Student: A loop cysteine beside a strongly acidic helix marks the site on our target, a 2Fe-2S ferredoxin-type domain-containing protein.

The target sequence is MATIYVTDRDGTEHQIDGTVGQSLMEALRELDYGVEALCGGMCSCATCHVFIESEWYTGLTPPQDDELELLEETESYQVSHSRLSCQVEFAAALAGIRLTIAPEE

The starting 94-residue minibinder is SPLERVKALVRRLMRGAKTYEEKLRLLEMILEEYRRYAEEMGEEAERNVRILEELIRELRRRRSERKMRQAKQVMLSLLMFFIRFMRREEERNQ

Co-folded model of the target and the binder:
């Protein structure tokens, strides 16, 4: 398990534990202030949208075309920050990753 | 193409539309595009089409900003099913 820093929609930062080998969405959907994963992590909805801080974003595997196409259609899309948390595997190298829960669309 | 047509409607809804009535009309147009392909997109997409239909019906009856946000979320979820379906059709036809 390793630490994730999550800023909620009210701007409050939280420290949570994520399970290495699972997606970020799985850690975030357990939270009262977290993401709604309506699609169950199949990259088929924008409810797991997060903003990854730039230091961490550049080290992630780039989003695939379908993830990017969905994100670009959201109102809150932020180039170089937006990811679907279901598409980000939490690895040990991501310990201490910082992210913000995106606004509801 | 159908995908570009749907994406243009979605952009108008998410970024261009300013009034509740404009948003509702755009949701209805997008729903009709999804209905054409619902069976081919699969059981989950069909379920989401029915959910979107009900939300739109309720929005027509009574103004609700909360349900408008819910409808947009379901609509975006369907967009992902639609993108994946259209790409599979392109690969199959090559």

How are candidates judged?

Tutor: Every structure and outcome here comes from computation, with nothing measured at the bench. Each candidate is made from the template, the best design so far, and compared with it.

Student: How do K72N, L76K and S77H together change binding?

Tutor: They sharply erode predicted binding. On binder helix 4, Lys72 hydrogen-bonds to the target's Glu105 backbone, Leu76 rests against its Ala46, Leu70 and Glu105, and Ser77 bonds to its Ser44 backbone. The candidate cannot be placed reliably. A charge in Leu76's partly nonpolar surroundings may contribute.

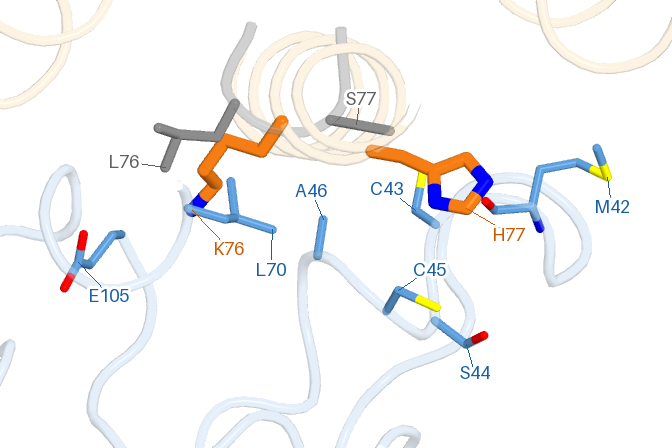
L76K and S77H near target Ser44, Ala46, Leu70 and Glu105, with old side chains gray, new ones orange and target residues blue. The close-ups each come from a single predicted structure, whose polar contacts are dashed; only those that persist from model to model count as bonds in the text.

Student: Would swapping the template for K72E, S77P and M80Y help?

Tutor: No, a large setback is predicted, with no dependable pose. The binder's Met80 originally lies against target Cys43, Ser44, Asp66 and Leu70. Tyrosine might fit differently, proline could distort helix 4, and glutamate could repel target Glu105.

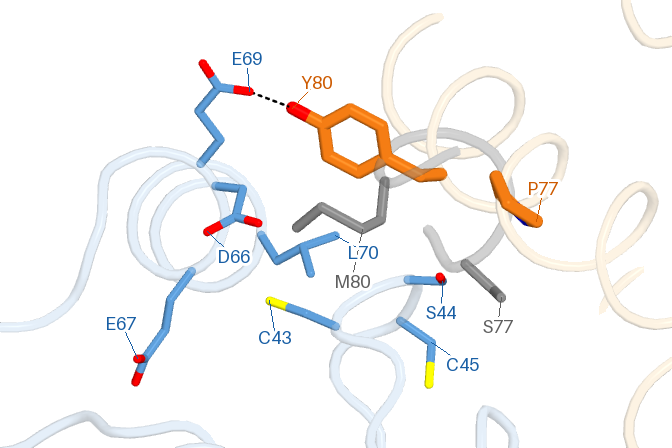
M80Y and S77P near target Ser44, Cys45, Asp66 and Leu70.

Student: Should I prioritize R69E with K72F?

Tutor: No, predicted binding falls. The binder's Arg69 forms a salt bridge with target Glu104, next to Lys72's partner. The new contacts are uncertain, but removing positive charges and adding a negative one probably suits this acidic tail poorly.

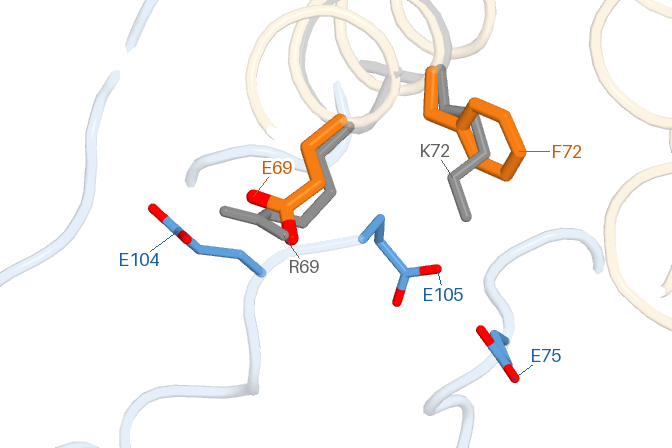
R69E and K72F overlaid on the template's pose, near target Glu75, Glu104 and Glu105.

Student: Is the candidate with M14F and M80W a stronger binder?

Tutor: No, it is predicted to be far weaker. Met14, on binder helix 1, leans on target Glu105, while Met80 spans the target's cysteine loop and acidic helix. Both become bulkier, but without a trustworthy pose neither mutation can be singled out.

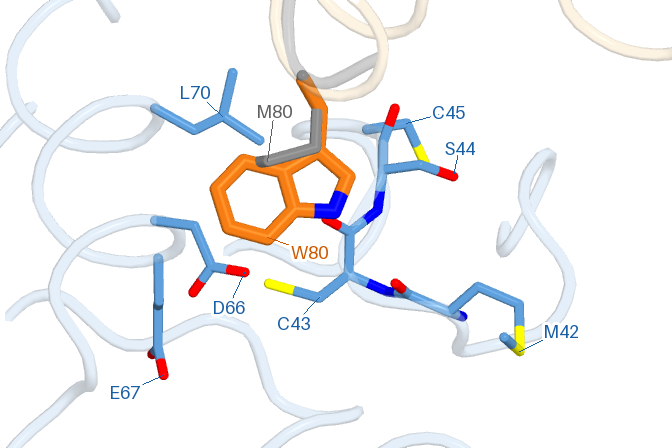
M80W overlaid on the template's pose, near target Cys43, Ser44, Asp66 and Leu70.

Student: What do V10K and Q73K do to binding?

Tutor: They greatly reduce it in the prediction, leaving the placement unresolved. In the template, binder Val10 grazes target Glu73, and binder Gln73 sits against target Thr47. Adding positive charge is apparently not enough, even against an acidic surface.

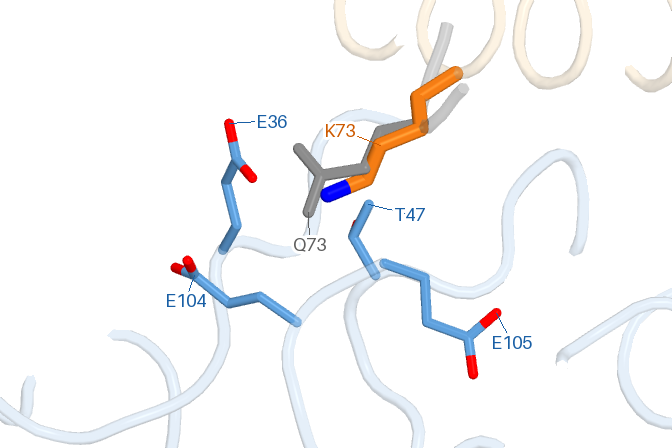
Q73K near target Glu36, Thr47, Glu104 and Glu105.

Student: Would switching to R15K with E39R improve the design?

Tutor: Yes, an improvement is predicted, and this becomes the template. Arg15, on binder helix 1, hydrogen-bonds to the backbone of target Glu72 and Thr74. Lys15 keeps the Glu72 bond and settles against target Glu73, perhaps fitting better while staying positive. Position 39, on binder helix 2, has no lasting target contact before or after.

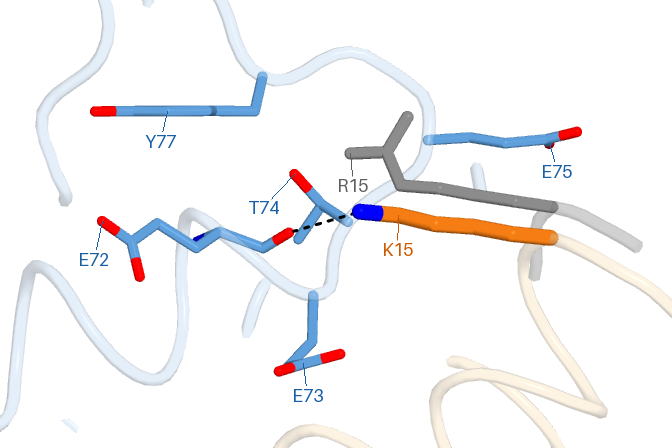
R15K near target Glu72, Glu73, Thr74 and Glu75.

Student: Does Q73S with M80W deserve priority?

Tutor: Yes, predicted binding rises, and both mutations carry forward. In this template, binder Met80 touches target Asp66 and Leu70. Trp80 keeps those and reaches target Cys45, Glu67, Leu84 and Gln87, while binder Ser73 only brushes target Thr47. The broad ring plausibly fills the site better. Its earlier failure may therefore reflect M14F or the different background.

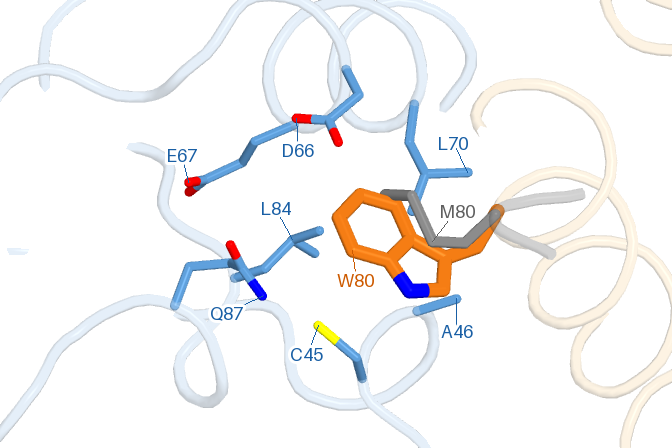
M80W among target Cys45, Asp66, Glu67, Leu70, Leu84 and Gln87.

Student: Do M14F, Y34F and S73K give a stronger binder?

Tutor: No, a much weaker one is expected, with no reliable placement. Binder Met14 and Ser73 border target Glu105 and Thr47 respectively, while Tyr34, on binder helix 2, has no stable target contact. Phe14 and Lys73 each appear in an earlier losing candidate, so both are suspects.

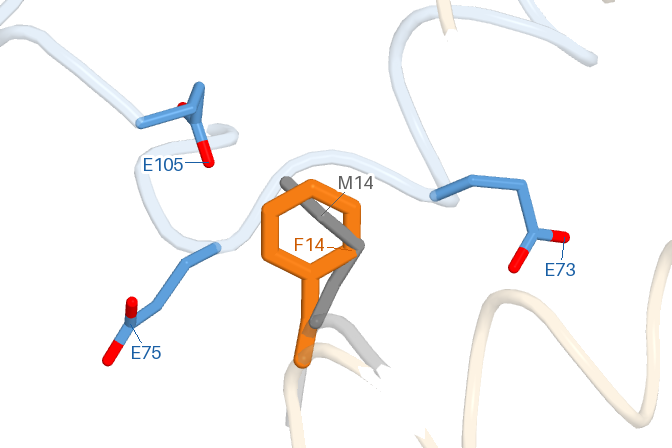
M14F overlaid on the template's pose, near target Glu73, Glu75 and Glu105.

Student: Briefly, how do I51L and I83L affect binding?

Tutor: Predicted binding drops steeply, and the pose becomes uncertain. Ile83, on binder helix 4, nestles against target Asp66, Glu69 and Leu70, while Ile51, on binder helix 3, has no regular target partner. Leucine branches differently, which might upset either the interface or the binder's own packing.

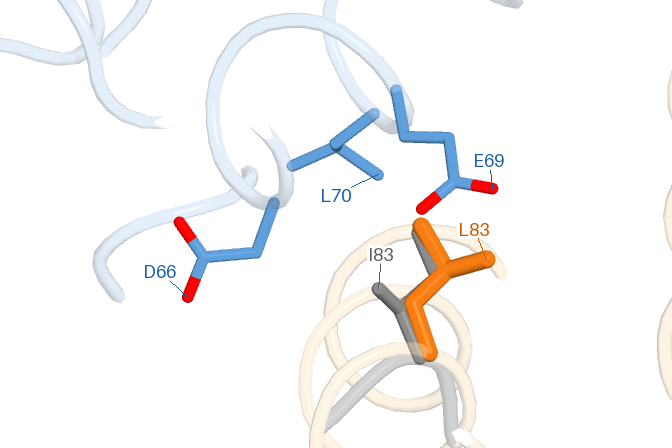
I83L overlaid on the template's pose, near target Asp66, Glu69 and Leu70.

Student: Would adopting R39E with L52A be an improvement?

Tutor: No, it is predicted to be a lateral move, so the template stays. Neither position, on binder helices 2 and 3, engages the target steadily, although some contacts shift elsewhere. Since position 39 reverts without evident cost, R15K probably explains the earlier gain.

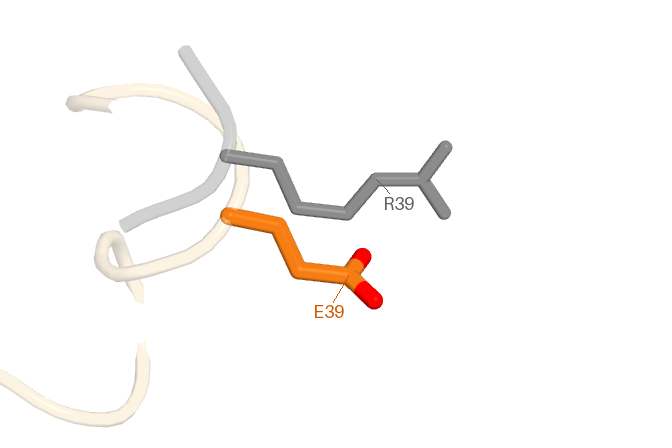
R39E, with no target residue close enough to draw.

Student: Should K7M with R69K be high on my list?

Tutor: No, expected binding falls a long way. Lys7, on binder helix 1, forms a salt bridge with target Glu69, as binder Arg69 does with target Glu104. No convincing pose emerges. Methionine cannot pair with a charge, and lysine may not reproduce arginine's reach, so either could matter.

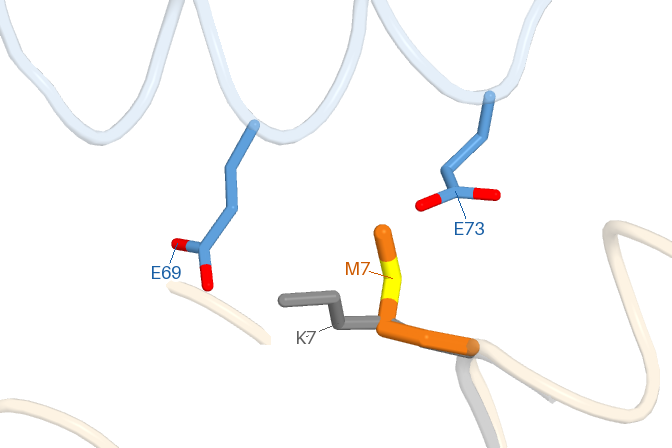
K7M overlaid on the template's pose, near target Glu69 and Glu73.

Student: Is the candidate with M14L, R84Q and E90A stronger than the template?

Tutor: Yes, it is predicted to be stronger and becomes the template. On binder helix 4, Arg84 only skims target Asp66, whereas Gln84 hydrogen-bonds to it. Binder Leu14 trades methionine's packing against target Glu105 for glancing contacts, and position 90 holds no steady contact either way. The new hydrogen bond may help, but its effect is not isolated.

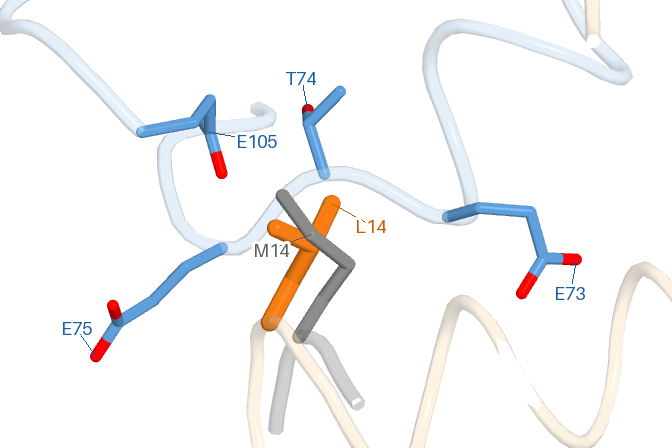
M14L near target Glu73, Thr74, Glu75 and Glu105.

Student: How does binding respond to K15Y with K72L?

Tutor: It weakens greatly in the prediction. The binder's Lys15 and Lys72 hydrogen-bond to the target backbone at Glu72 and Glu105 respectively. The new arrangement is unclear, but losing these positive donors amid acidic residues is a plausible cause.

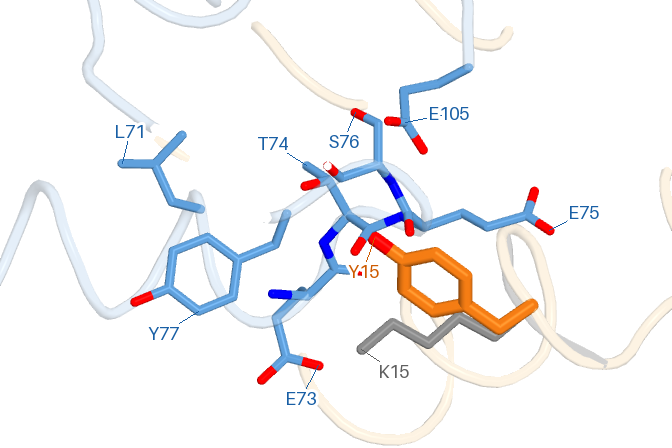
K15Y overlaid on the template's pose, near target Glu73, Thr74 and Glu75.

Student: Would trading the template for K15T, R69A and L76M pay off?

Tutor: No, a major setback is predicted. Binder Thr15 loses the bond to target Glu72, and binder Ala69 loses the salt bridge to target Glu104. Binder Met76 gives up leucine's contact with target Glu105 and only grazes Ala46, Leu70 and Thr74. The shortened side chains at 15 and 69 probably cannot hold their partners.

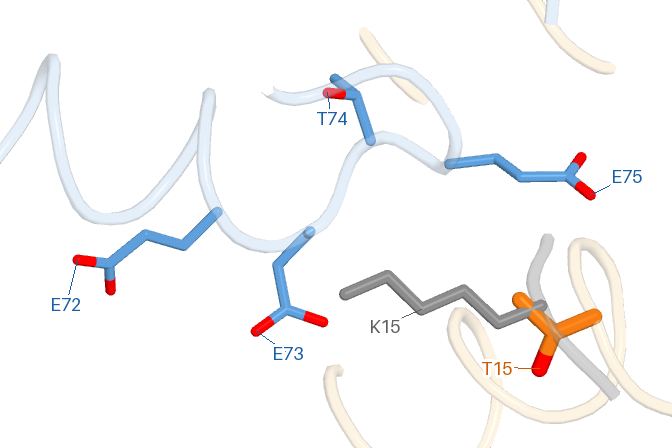
K15T near target Glu72, Glu73, Thr74 and Glu75.

Student: Is there reason to prioritize P2A with I30L?

Tutor: Not particularly. Predicted binding is about the same, and the template stays. These positions, on binder helices 1 and 2, make no persistent target contact in either form.

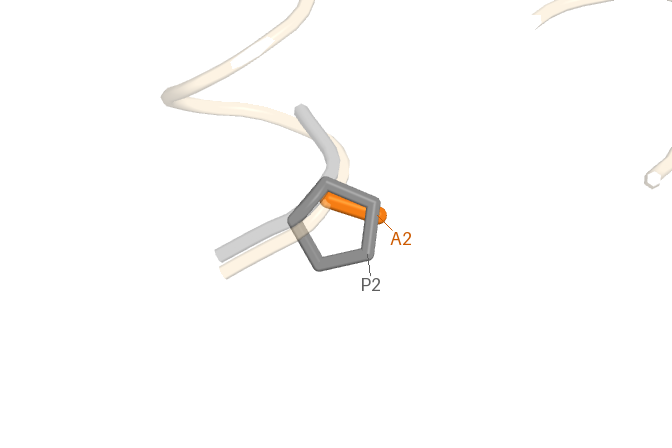
P2A, with no target residue near enough to show.

Student: Does E4Y with R11L bind more strongly?

Tutor: No, modelled binding is far weaker. On binder helix 1, Tyr4 removes a negative charge near target Glu69, but Leu11 gives up arginine's salt bridge with target Glu73, and binder Lys15 also stops resting on Glu73. Those losses probably outweigh any relief from repulsion.

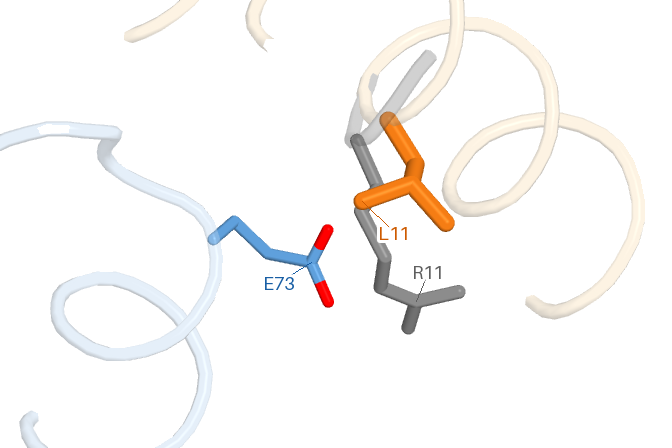
R11L beside target Glu73.

Student: Which design is best overall?

Tutor: The one carrying M14L, R15K, E39R, Q73S, M80W, R84Q and E90A. It is predicted to bind far better than the start, with a confidently modelled interface.

Its sequence is SPLERVKALVRRLLKGAKTYEEKLRLLEMILEEYRRYAREMGEEAERNVRILEELIRELRRRRSERKMRQAKSVMLSLLWFFIQFMRREAERNQ

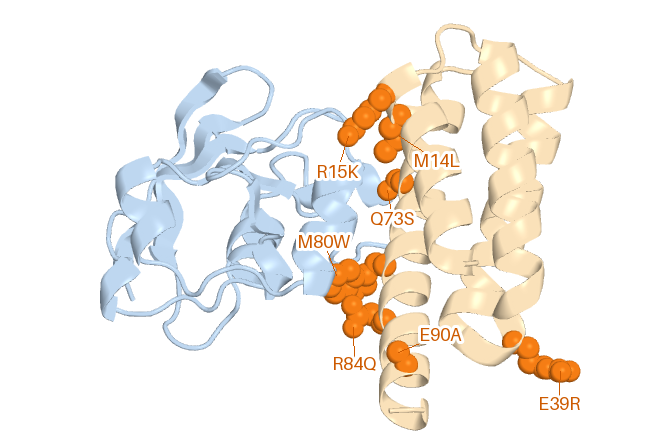
The whole final complex, with the target pale blue, the binder pale orange and side chains that differ from the start as orange spheres.

Student: What does this target want from a binder?

Tutor: The predictions favor a packed center on helix 4, flanked by well-placed positive charges. Binder Trp80 lays a large aromatic ring between target Cys45 and the acidic helix, with the binder's nonpolar Ile83 and Leu76 nearby. Neutral polar groups suit binder positions 77 and 84, where serine and glutamine bond to target Ser44 and Asp66.

Around that center, the binder's Lys7 and Arg87 pair with target Glu69, its Arg11 with target Glu73, and its Arg69 with target Glu104. Its Lys15 and Lys72 hold the target backbone.

The predictions disfavor candidates that strip those charges, or that put phenylalanine at binder position 14, lysine at 73 or 76, proline or histidine at 77, or leucine at 83. Each of those mutations comes with others, so the individual warnings remain inferences.